The target was a bacterial YdhG-like domain-containing protein: MKKSNDEKVQYFLDEIKIKNEGQFKILQKLRELVFKAHPKTIERIMYGGIMFSLSEDFGGIFLSKNHISFEFGKGFLLKDTKKLLEGTGKFRRHLKLFSIEDIKNKDVDFYIKQIG

The starting binder was a nanobody: QWQLVESGGGLVQAGGSLRLSCTASGFALSDVDSGWYRQTAGNEREWVAWIMYEGYTEYADSVKGRFTISRDNAKNTVYLQMNSLKPEDTAVYYCAADLPDPSEGMFTEYWGQGTPVTVSS

In silico complex, binder last:
């Protein structure tokens, strides 16, 4: 995935690349999927992660020490026929990613393509 | 340290109105999704109304047309205006918010202490 047009996002990506190359690779693959499916997506830093928007915020990437979560703000509206989405609230859902393989294993692209 | 404090509950006659307030401290409600649940004794908590930080609202079918959720960002307060109250609306009403949780890398839903509402027939 290429550089970000947002200076704060690019700084964040550069820091993660140095600090945790494994998480950096996951971050970059997720960004690639988002922009491939939704080329007009705008990204910004929010709550120490990357927030994505089109006409409004739709989801984001948030890091913890042991995994990365892709969060969907209105995840309750997404078709979840494979029952992979997690979340305790009414609206938000997420996918926890512990490795690059989880992007495919948890079918992240399937959910990203439903935005819009 | 964050906190959610509900107020405005009480006893009201069927057909009456109440306005619940929930004031947040330690974080801005304009930055998070928030809303209301309710619970009757011995039962599961029931989702009532939700307002996303962007401003979108959603309601449980049982309250649509009677309840209105709103948020005053300047007062850091979310409101539930409850009109045309029925005895079935009797419950403890809980304010909730989805807060960022860096230890989990996700948003986690947190709840206040609750404010009781009794609707008498």
């Amino acid at each position: 995935m290429k550089k970000s047009n947002d200076e704060k996002v690019q700084y964040f990506l550069d820091e993660i690349k140095i600090k945790n190359e494994g998480q950096f690779k996951i971050l970059q693959k997720l960004r690639e999927l988002v922009f491939k499916a939704h080329p007009k997506t705008i990204e910004r830093i929010m709550y120490g992660g990357i927030m994505f928007s089109l006409s409004e915020d739709f989801g984001g990437i948030f890091l913890s020490k042991n995994h990365i979560s892709f969060e969907f703000g209105k995840g309750f509206l997404l078709k979840d026929t494979k029952k992979l989405l997690e979340g305790t609230g009414k609206f938000r859902r997420h996918l926890k990613l512990f490795s690059i393989e989880d992007i495919k294993n948890k079918d992240v692209d399937f959910y990203i393509k439903q935005i819009g | 340290q964050w906190q959610l404090v509900e107020s405005g509950g009480g006893l009201v006659q069927a057909g009456g109105s109440l306005r619940l307030s929930c004031t947040a401290s330690g974080f801005a409600l304009s930055d998070v999704d928030s809303g209301w649940y309710r619970q009757t004794a011995g039962n599961e908590r029931e989702w009532v109304a939700w307002i996303m930080y962007e401003g979108y609202t959603e309601y449980a079918d049982s309250v649509k047309g009677r309840f209105t959720i709103s948020r005053d960002n300047a007062k850091n307060t979310v409101y539930l205006q409850m009109n045309s109250l029925k005895p079935e609306d009797t419950a403890v009403y809980y304010c909730a918010a989805d807060l960022p949780d860096p230890s989990e890398g996700m948003f986690t839903e947190y709840w206040g202490q609750g404010t009781p509402v009794t609707v008498s027939s």

The site spanned several target strands and loops, mixing aromatic residues (Tyr47, Phe62, Phe91) with charged ones (Asp57, Lys74, Arg92, Lys96). The nanobody met it mainly through two binding loops, CDR2 and CDR3. Numbering is sequential along each chain and follows no antibody scheme. All structures were computed, and every outcome was a prediction from a modeled interface, not a measurement.

## Candidate 1: positions 56 and 100

Swapping tyrosine 56 to histidine and proline 100 to phenylalanine greatly improved predicted binding. In CDR3, Phe100 kept proline's contact with target Tyr47 and also reached Phe62, plausibly filling out an aromatic cluster. In CDR2, His56 only grazed target Glu56, losing tyrosine's hydrogen bond there and its contact with target Lys74, which now formed a salt bridge with binder Glu58. Neither swap was tested alone, and the pair became the current lead.

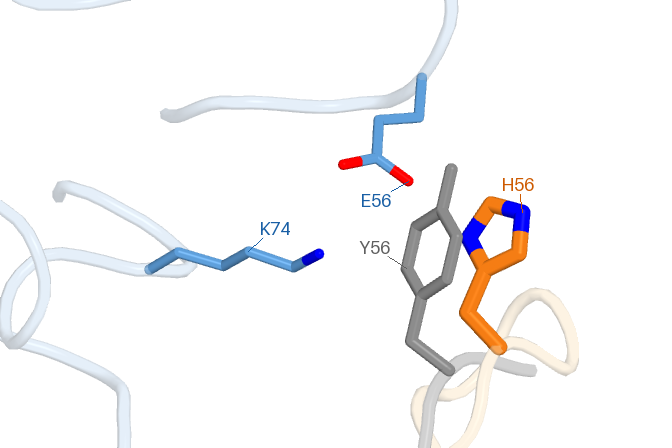
Tyrosine 56 (old side chain, gray) to histidine (new, orange), with target Glu56 and Lys74 in blue. Each close-up shows one of several predicted models, with close polar atoms joined by dashes; only those that persist from model to model count as bonds in the text.

## Candidate 2: positions 50 and 105

With tryptophan 50 changed to isoleucine and glycine 105 to serine, this candidate ranked far lower and was dropped. Trp50 in CDR2 had rested on target Phe91, and the Gly105 backbone in CDR3 had hydrogen-bonded to target Ser69. No reliable binding arrangement emerged, so lost ring packing and a crowded loop were only possible causes.

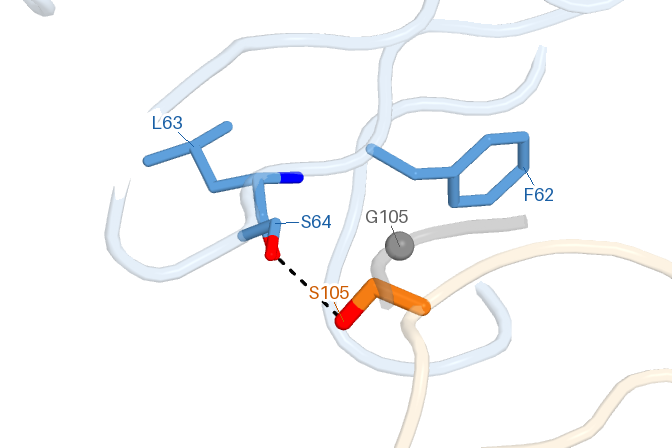
Glycine 105 to serine, with target Phe62, Leu63 and Ser64.

## Candidate 3: position 31

Changing aspartate 31 to glycine in CDR1 left predicted binding essentially unchanged. The hydrogen bond to target Tyr47 came from the binder's backbone and survived removal of the side chain. The current lead stayed.

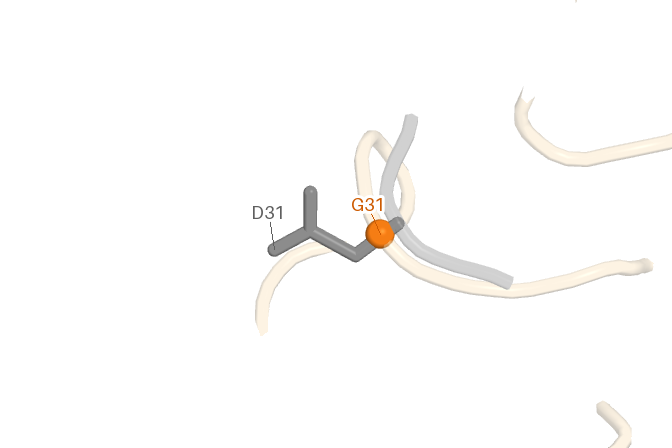
Aspartate 31 to glycine, with no target residue near enough to draw.

## Candidate 4: positions 58 and 100

Glutamate 58 to methionine, with phenylalanine 100 to tyrosine, came out behind in the prediction and was set aside. Tyr100 kept the same aromatic partners. Met58 in CDR2 still touched target Phe91 but could not form the salt bridge to Lys74. Either the missing charge or the added hydroxyl could have been responsible.

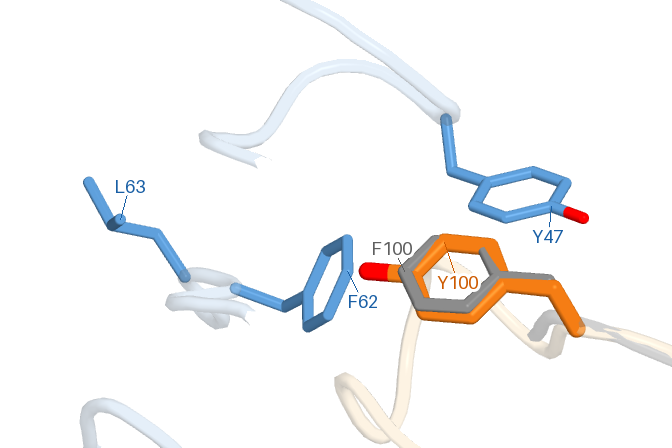
Phenylalanine 100 to tyrosine, with target Tyr47, Phe62 and Leu63.

## Candidate 5: positions 50 and 53

Together, tryptophan 50 to valine and tyrosine 53 to serine were predicted to destabilize the complex severely, and neither was kept. The binder could not be placed reliably. CDR2 had lost two rings: Trp50 against target Phe91, and Tyr53 against target Met46 and Asp57. Both candidates that shrank Trp50 fared badly, suggesting, without proving, that its bulk mattered.

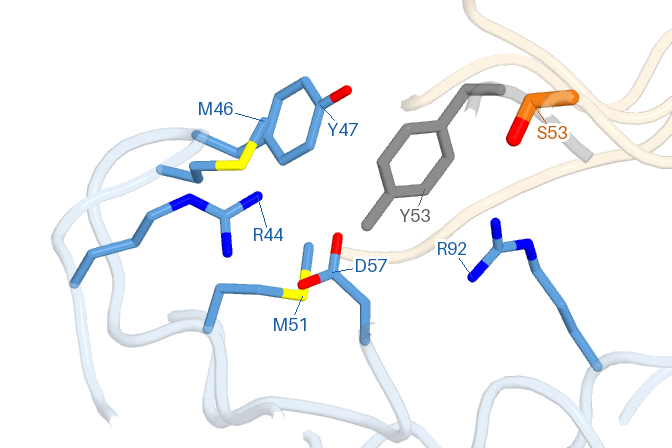
Tyrosine 53 to serine, with target residues including Met46 and Asp57.

## Candidate 6: position 107

Swapping phenylalanine 107 to glutamate sharply reduced predicted binding, so the current lead stood. This CDR3 ring had lain against target Tyr47, Glu71 and Arg92. The variant gave no trustworthy structure, but it probably sacrificed that packing while bringing a negative charge near target Glu71.

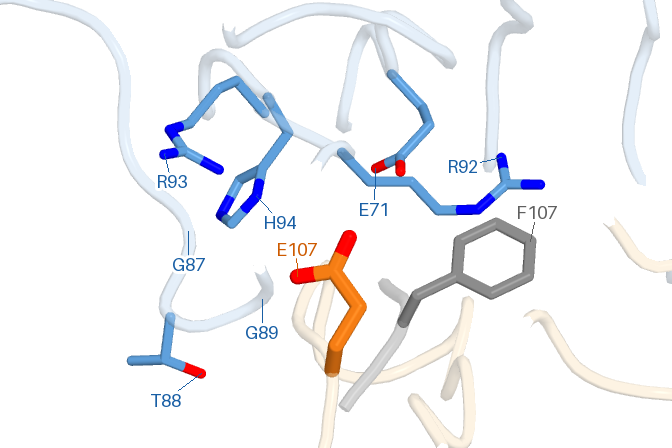
Phenylalanine 107 to glutamate, with target residues including Glu71, Arg92 and His94.

## Candidate 7: position 106

Methionine 106 to threonine came out ahead in the prediction and became the current lead. Both side chains touched target His94, but nearby binder Glu104 gained a backbone hydrogen bond to target Ser69 and a salt bridge to Lys96. The shorter, branched threonine may have helped CDR3 settle against these strands.

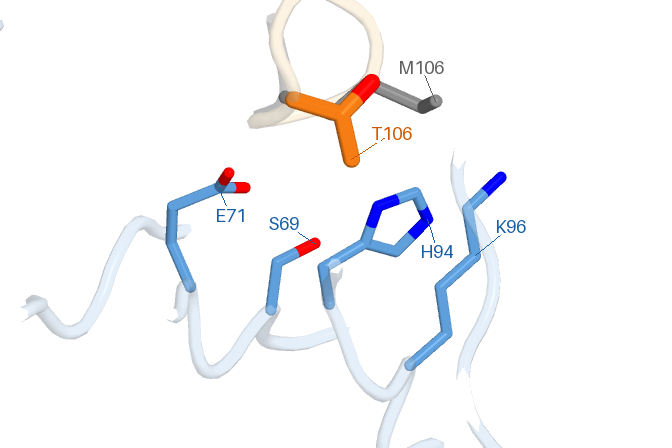
Methionine 106 to threonine, with target Ser69, Glu71, His94 and Lys96.

## Candidate 8: position 31

Aspartate 31 to isoleucine ranked about level with the current lead and was not adopted. The backbone bond to target Tyr47 persisted, and the hydrophobic side chain found no new partner.

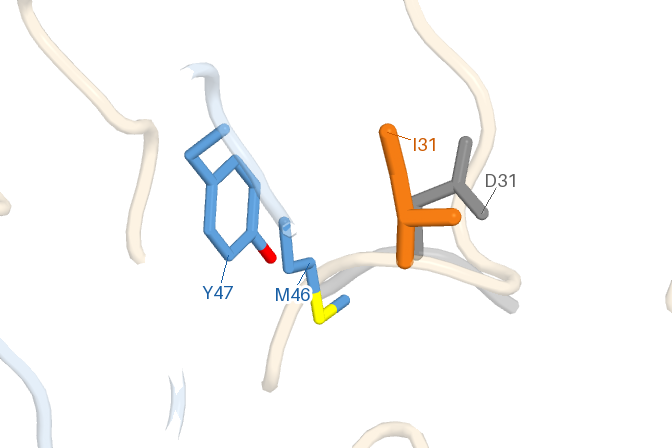
Aspartate 31 to isoleucine, with target Met46 and Tyr47.

## Candidate 9: positions 54 and 107

Changing glutamate 54 to arginine and phenylalanine 107 to valine put this candidate far behind in the prediction. In CDR2, Arg54 removed a like-charge pairing with target Glu56 and formed a salt bridge to Asp57, but approached the target's positive Arg44. Val107 kept the ring's neighbors and added a backbone bond to target Glu71, though it presumably filled less space. Binder Glu104 and Glu109 also lost hydrogen bonds. Both swaps were discarded.

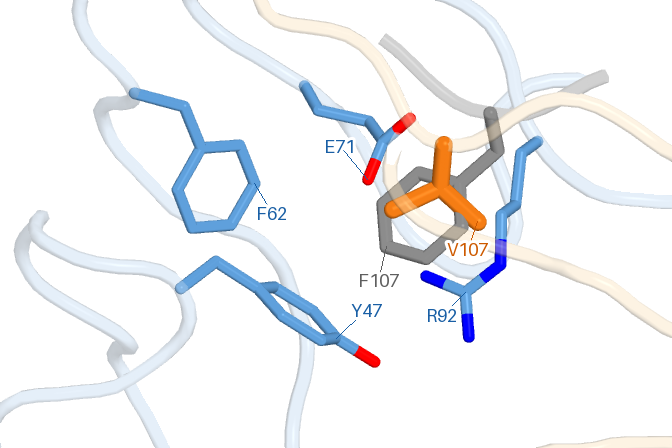
Phenylalanine 107 to valine, with target Tyr47, Phe62, Glu71 and Arg92.

## Candidate 10: positions 53 and 105

After swaps of tyrosine 53 to arginine and glycine 105 to alanine, predicted binding was about the same. Arg53 replaced a hydrogen bond to target Asp57 with a salt bridge, but sat near target Arg44 and Arg92. Ala105 added contacts with target Phe62, Leu63 and Ser64, while binder Glu104 lost its bond to target Ser69. Gains and costs may have canceled, and the current lead remained.

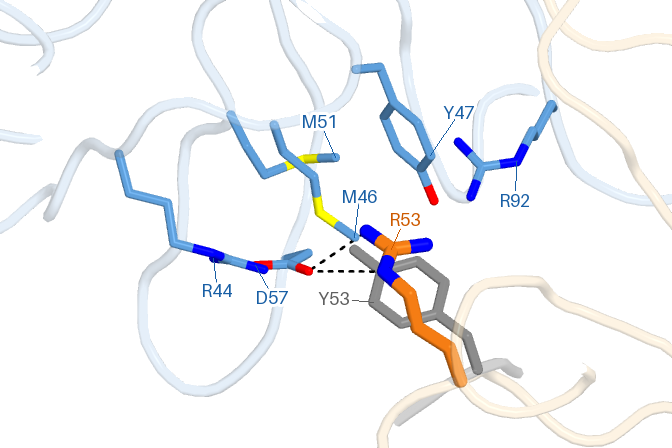
Tyrosine 53 to arginine, with target residues including Arg44, Asp57 and Arg92.

## Candidate 11: position 31

Lengthening aspartate 31 to glutamate made no appreciable difference to the prediction, so Asp31 stayed. Again, the only contact was the backbone bond to target Tyr47, which likely explained this position's tolerance.

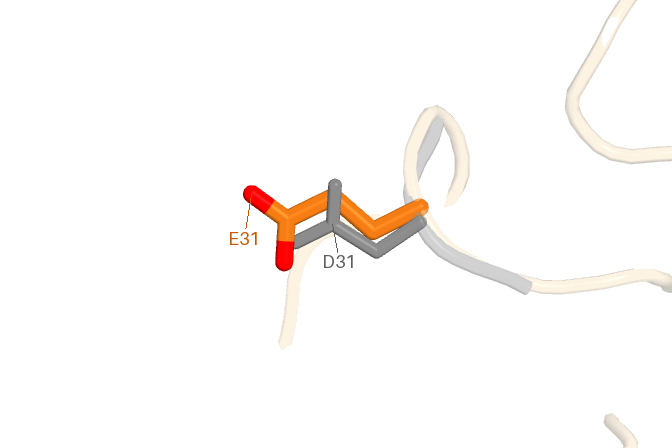
Aspartate 31 to glutamate, with no target residue close enough to show.

## Candidate 12: position 104

Glutamate 104 to asparagine left predicted binding roughly unchanged and was not carried forward. Asn104 held the backbone bond to target His67 but gave up the one to Ser69 and the salt bridge to Lys96. Those were the contacts gained in candidate 7, so they may not have explained that improvement.

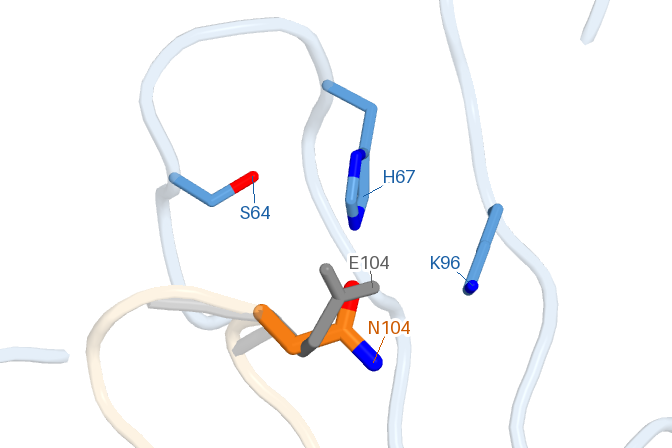
Glutamate 104 to asparagine, with target Ser64, His67 and Lys96.

## Candidate 13: position 98

The CDR3 swap of aspartate 98 to tyrosine was predicted to destabilize the complex and was rejected. Tyr98 hydrogen-bonded to the backbone of target Thr88, Lys90, Phe91 and Arg92. However, the salt bridge to target Arg92 disappeared, as did binder Glu109's contacts with that loop. These losses apparently outweighed the new bonds.

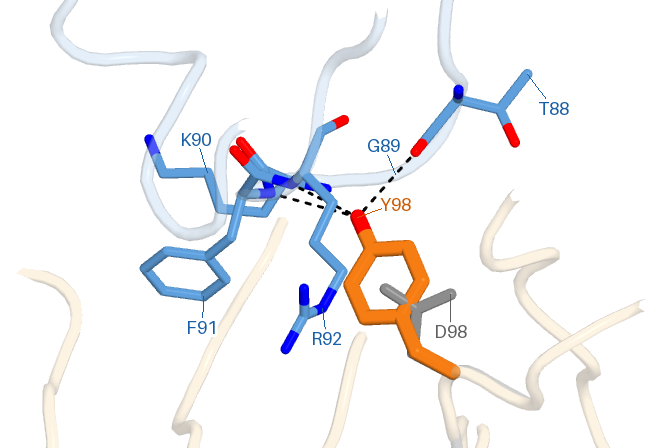
Aspartate 98 to tyrosine, with target Thr88 through Arg92.

## Candidate 14: positions 52 and 56

Methionine 52 to asparagine, with histidine 56 back to tyrosine, ranked higher and became the current lead. The smaller Asn52 kept touching target Phe91 but released Lys74. Whereas His56 had bonded to target Glu56 in the previous lead, Tyr56 lay against target Lys74, Phe76 and Phe91. Binder Trp50 and Glu54 gained contacts, although Glu58 lost its salt bridge. Shortening residue 52 may have made room for the ring, but the swaps' contributions could not be separated.

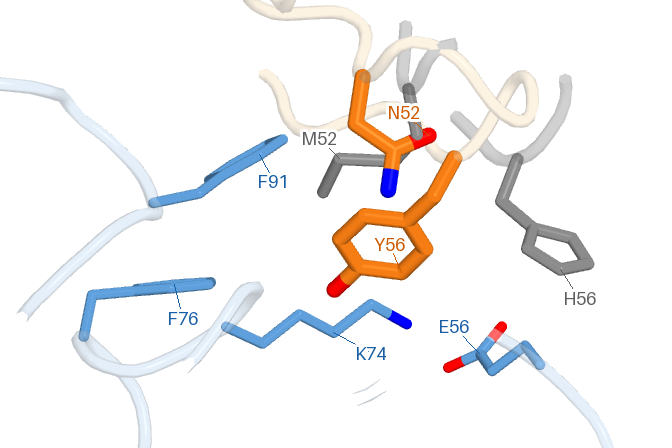
Histidine 56 to tyrosine and methionine 52 to asparagine, with target Glu56, Lys74, Phe76 and Phe91.

## Candidate 15: positions 52 and 105

Swapping asparagine 52 to aspartate and glycine 105 to alanine reduced predicted binding, and neither swap was retained. Asp52 added a salt bridge to target Lys74, and Ala105 again reached target Phe62, Leu63 and Ser64. With nothing visibly lost, the contacts did not explain the decline.

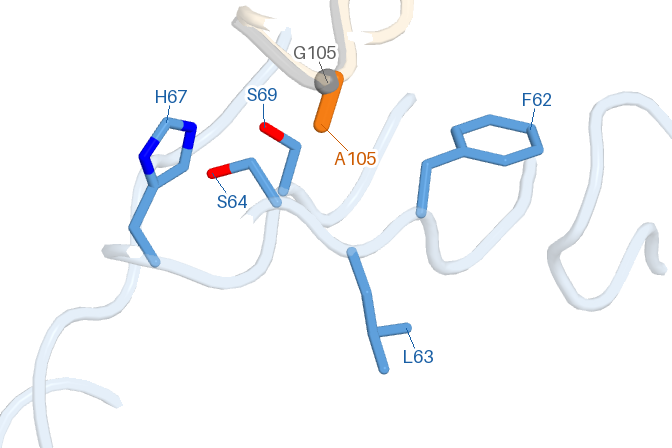
Glycine 105 to alanine, with target Phe62, Leu63, Ser64, His67 and Ser69.

## Candidate 16: positions 52 and 107

Asparagine 52 to tryptophan, paired with phenylalanine 107 to tyrosine, ranked lower than the current lead and was dropped. Trp52 reached target Gly73 and Lys74, but binder Tyr56 lost contact with target Phe91, and binder Trp50 with target Lys90. Tyr107 kept the same partners. Crowding in CDR2 or a poorly accommodated hydroxyl at 107 could have caused the drop.

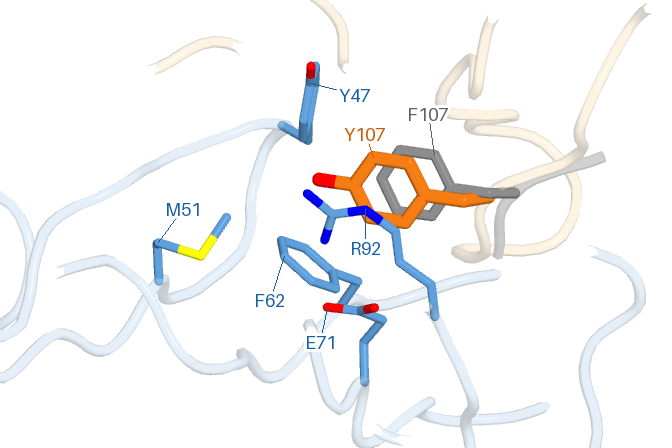
Phenylalanine 107 to tyrosine, with target Tyr47, Met51, Phe62, Glu71 and Arg92.

## What the predictions favored

Candidate 14 was the best overall, ranking far higher than the start and differing from it by Asn52, Phe100 and Thr106: QWQLVESGGGLVQAGGSLRLSCTASGFALSDVDSGWYRQTAGNEREWVAWINYEGYTEYADSVKGRFTISRDNAKNTVYLQMNSLKPEDTAVYYCAADLFDPSEGTFTEYWGQGTPVTVSS

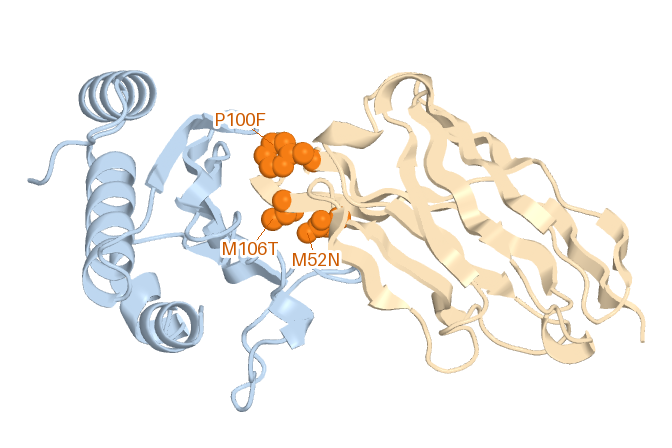
The final complex, with the target pale blue, the binder pale orange and side chains that differ from the start as orange spheres.

The predictions favored aromatic binder residues on both sides of the site. In CDR3, Phe100 and Phe107 gathered around target Tyr47. In CDR2, Trp50 and Tyr56 met target Phe91, while Tyr53 covered target Met46 and Asp57. Of these rings, only Phe107 was swapped alone. Single swaps also supported a compact threonine at binder position 106 and a negative aspartate at 98, facing target Arg92. Paired swaps pointed to a small, neutral asparagine at binder position 52, and glycine sufficed at 105. Binder positions 31 and 104, which bonded through their backbones, tolerated the substitutions tried.

The predictions argued against shrinking binder Trp50 or Phe107, placing an acid at 107, or adding bulk at 52 or 98. They also gave little reason to chase extra salt bridges, since several candidates gained one without ranking higher.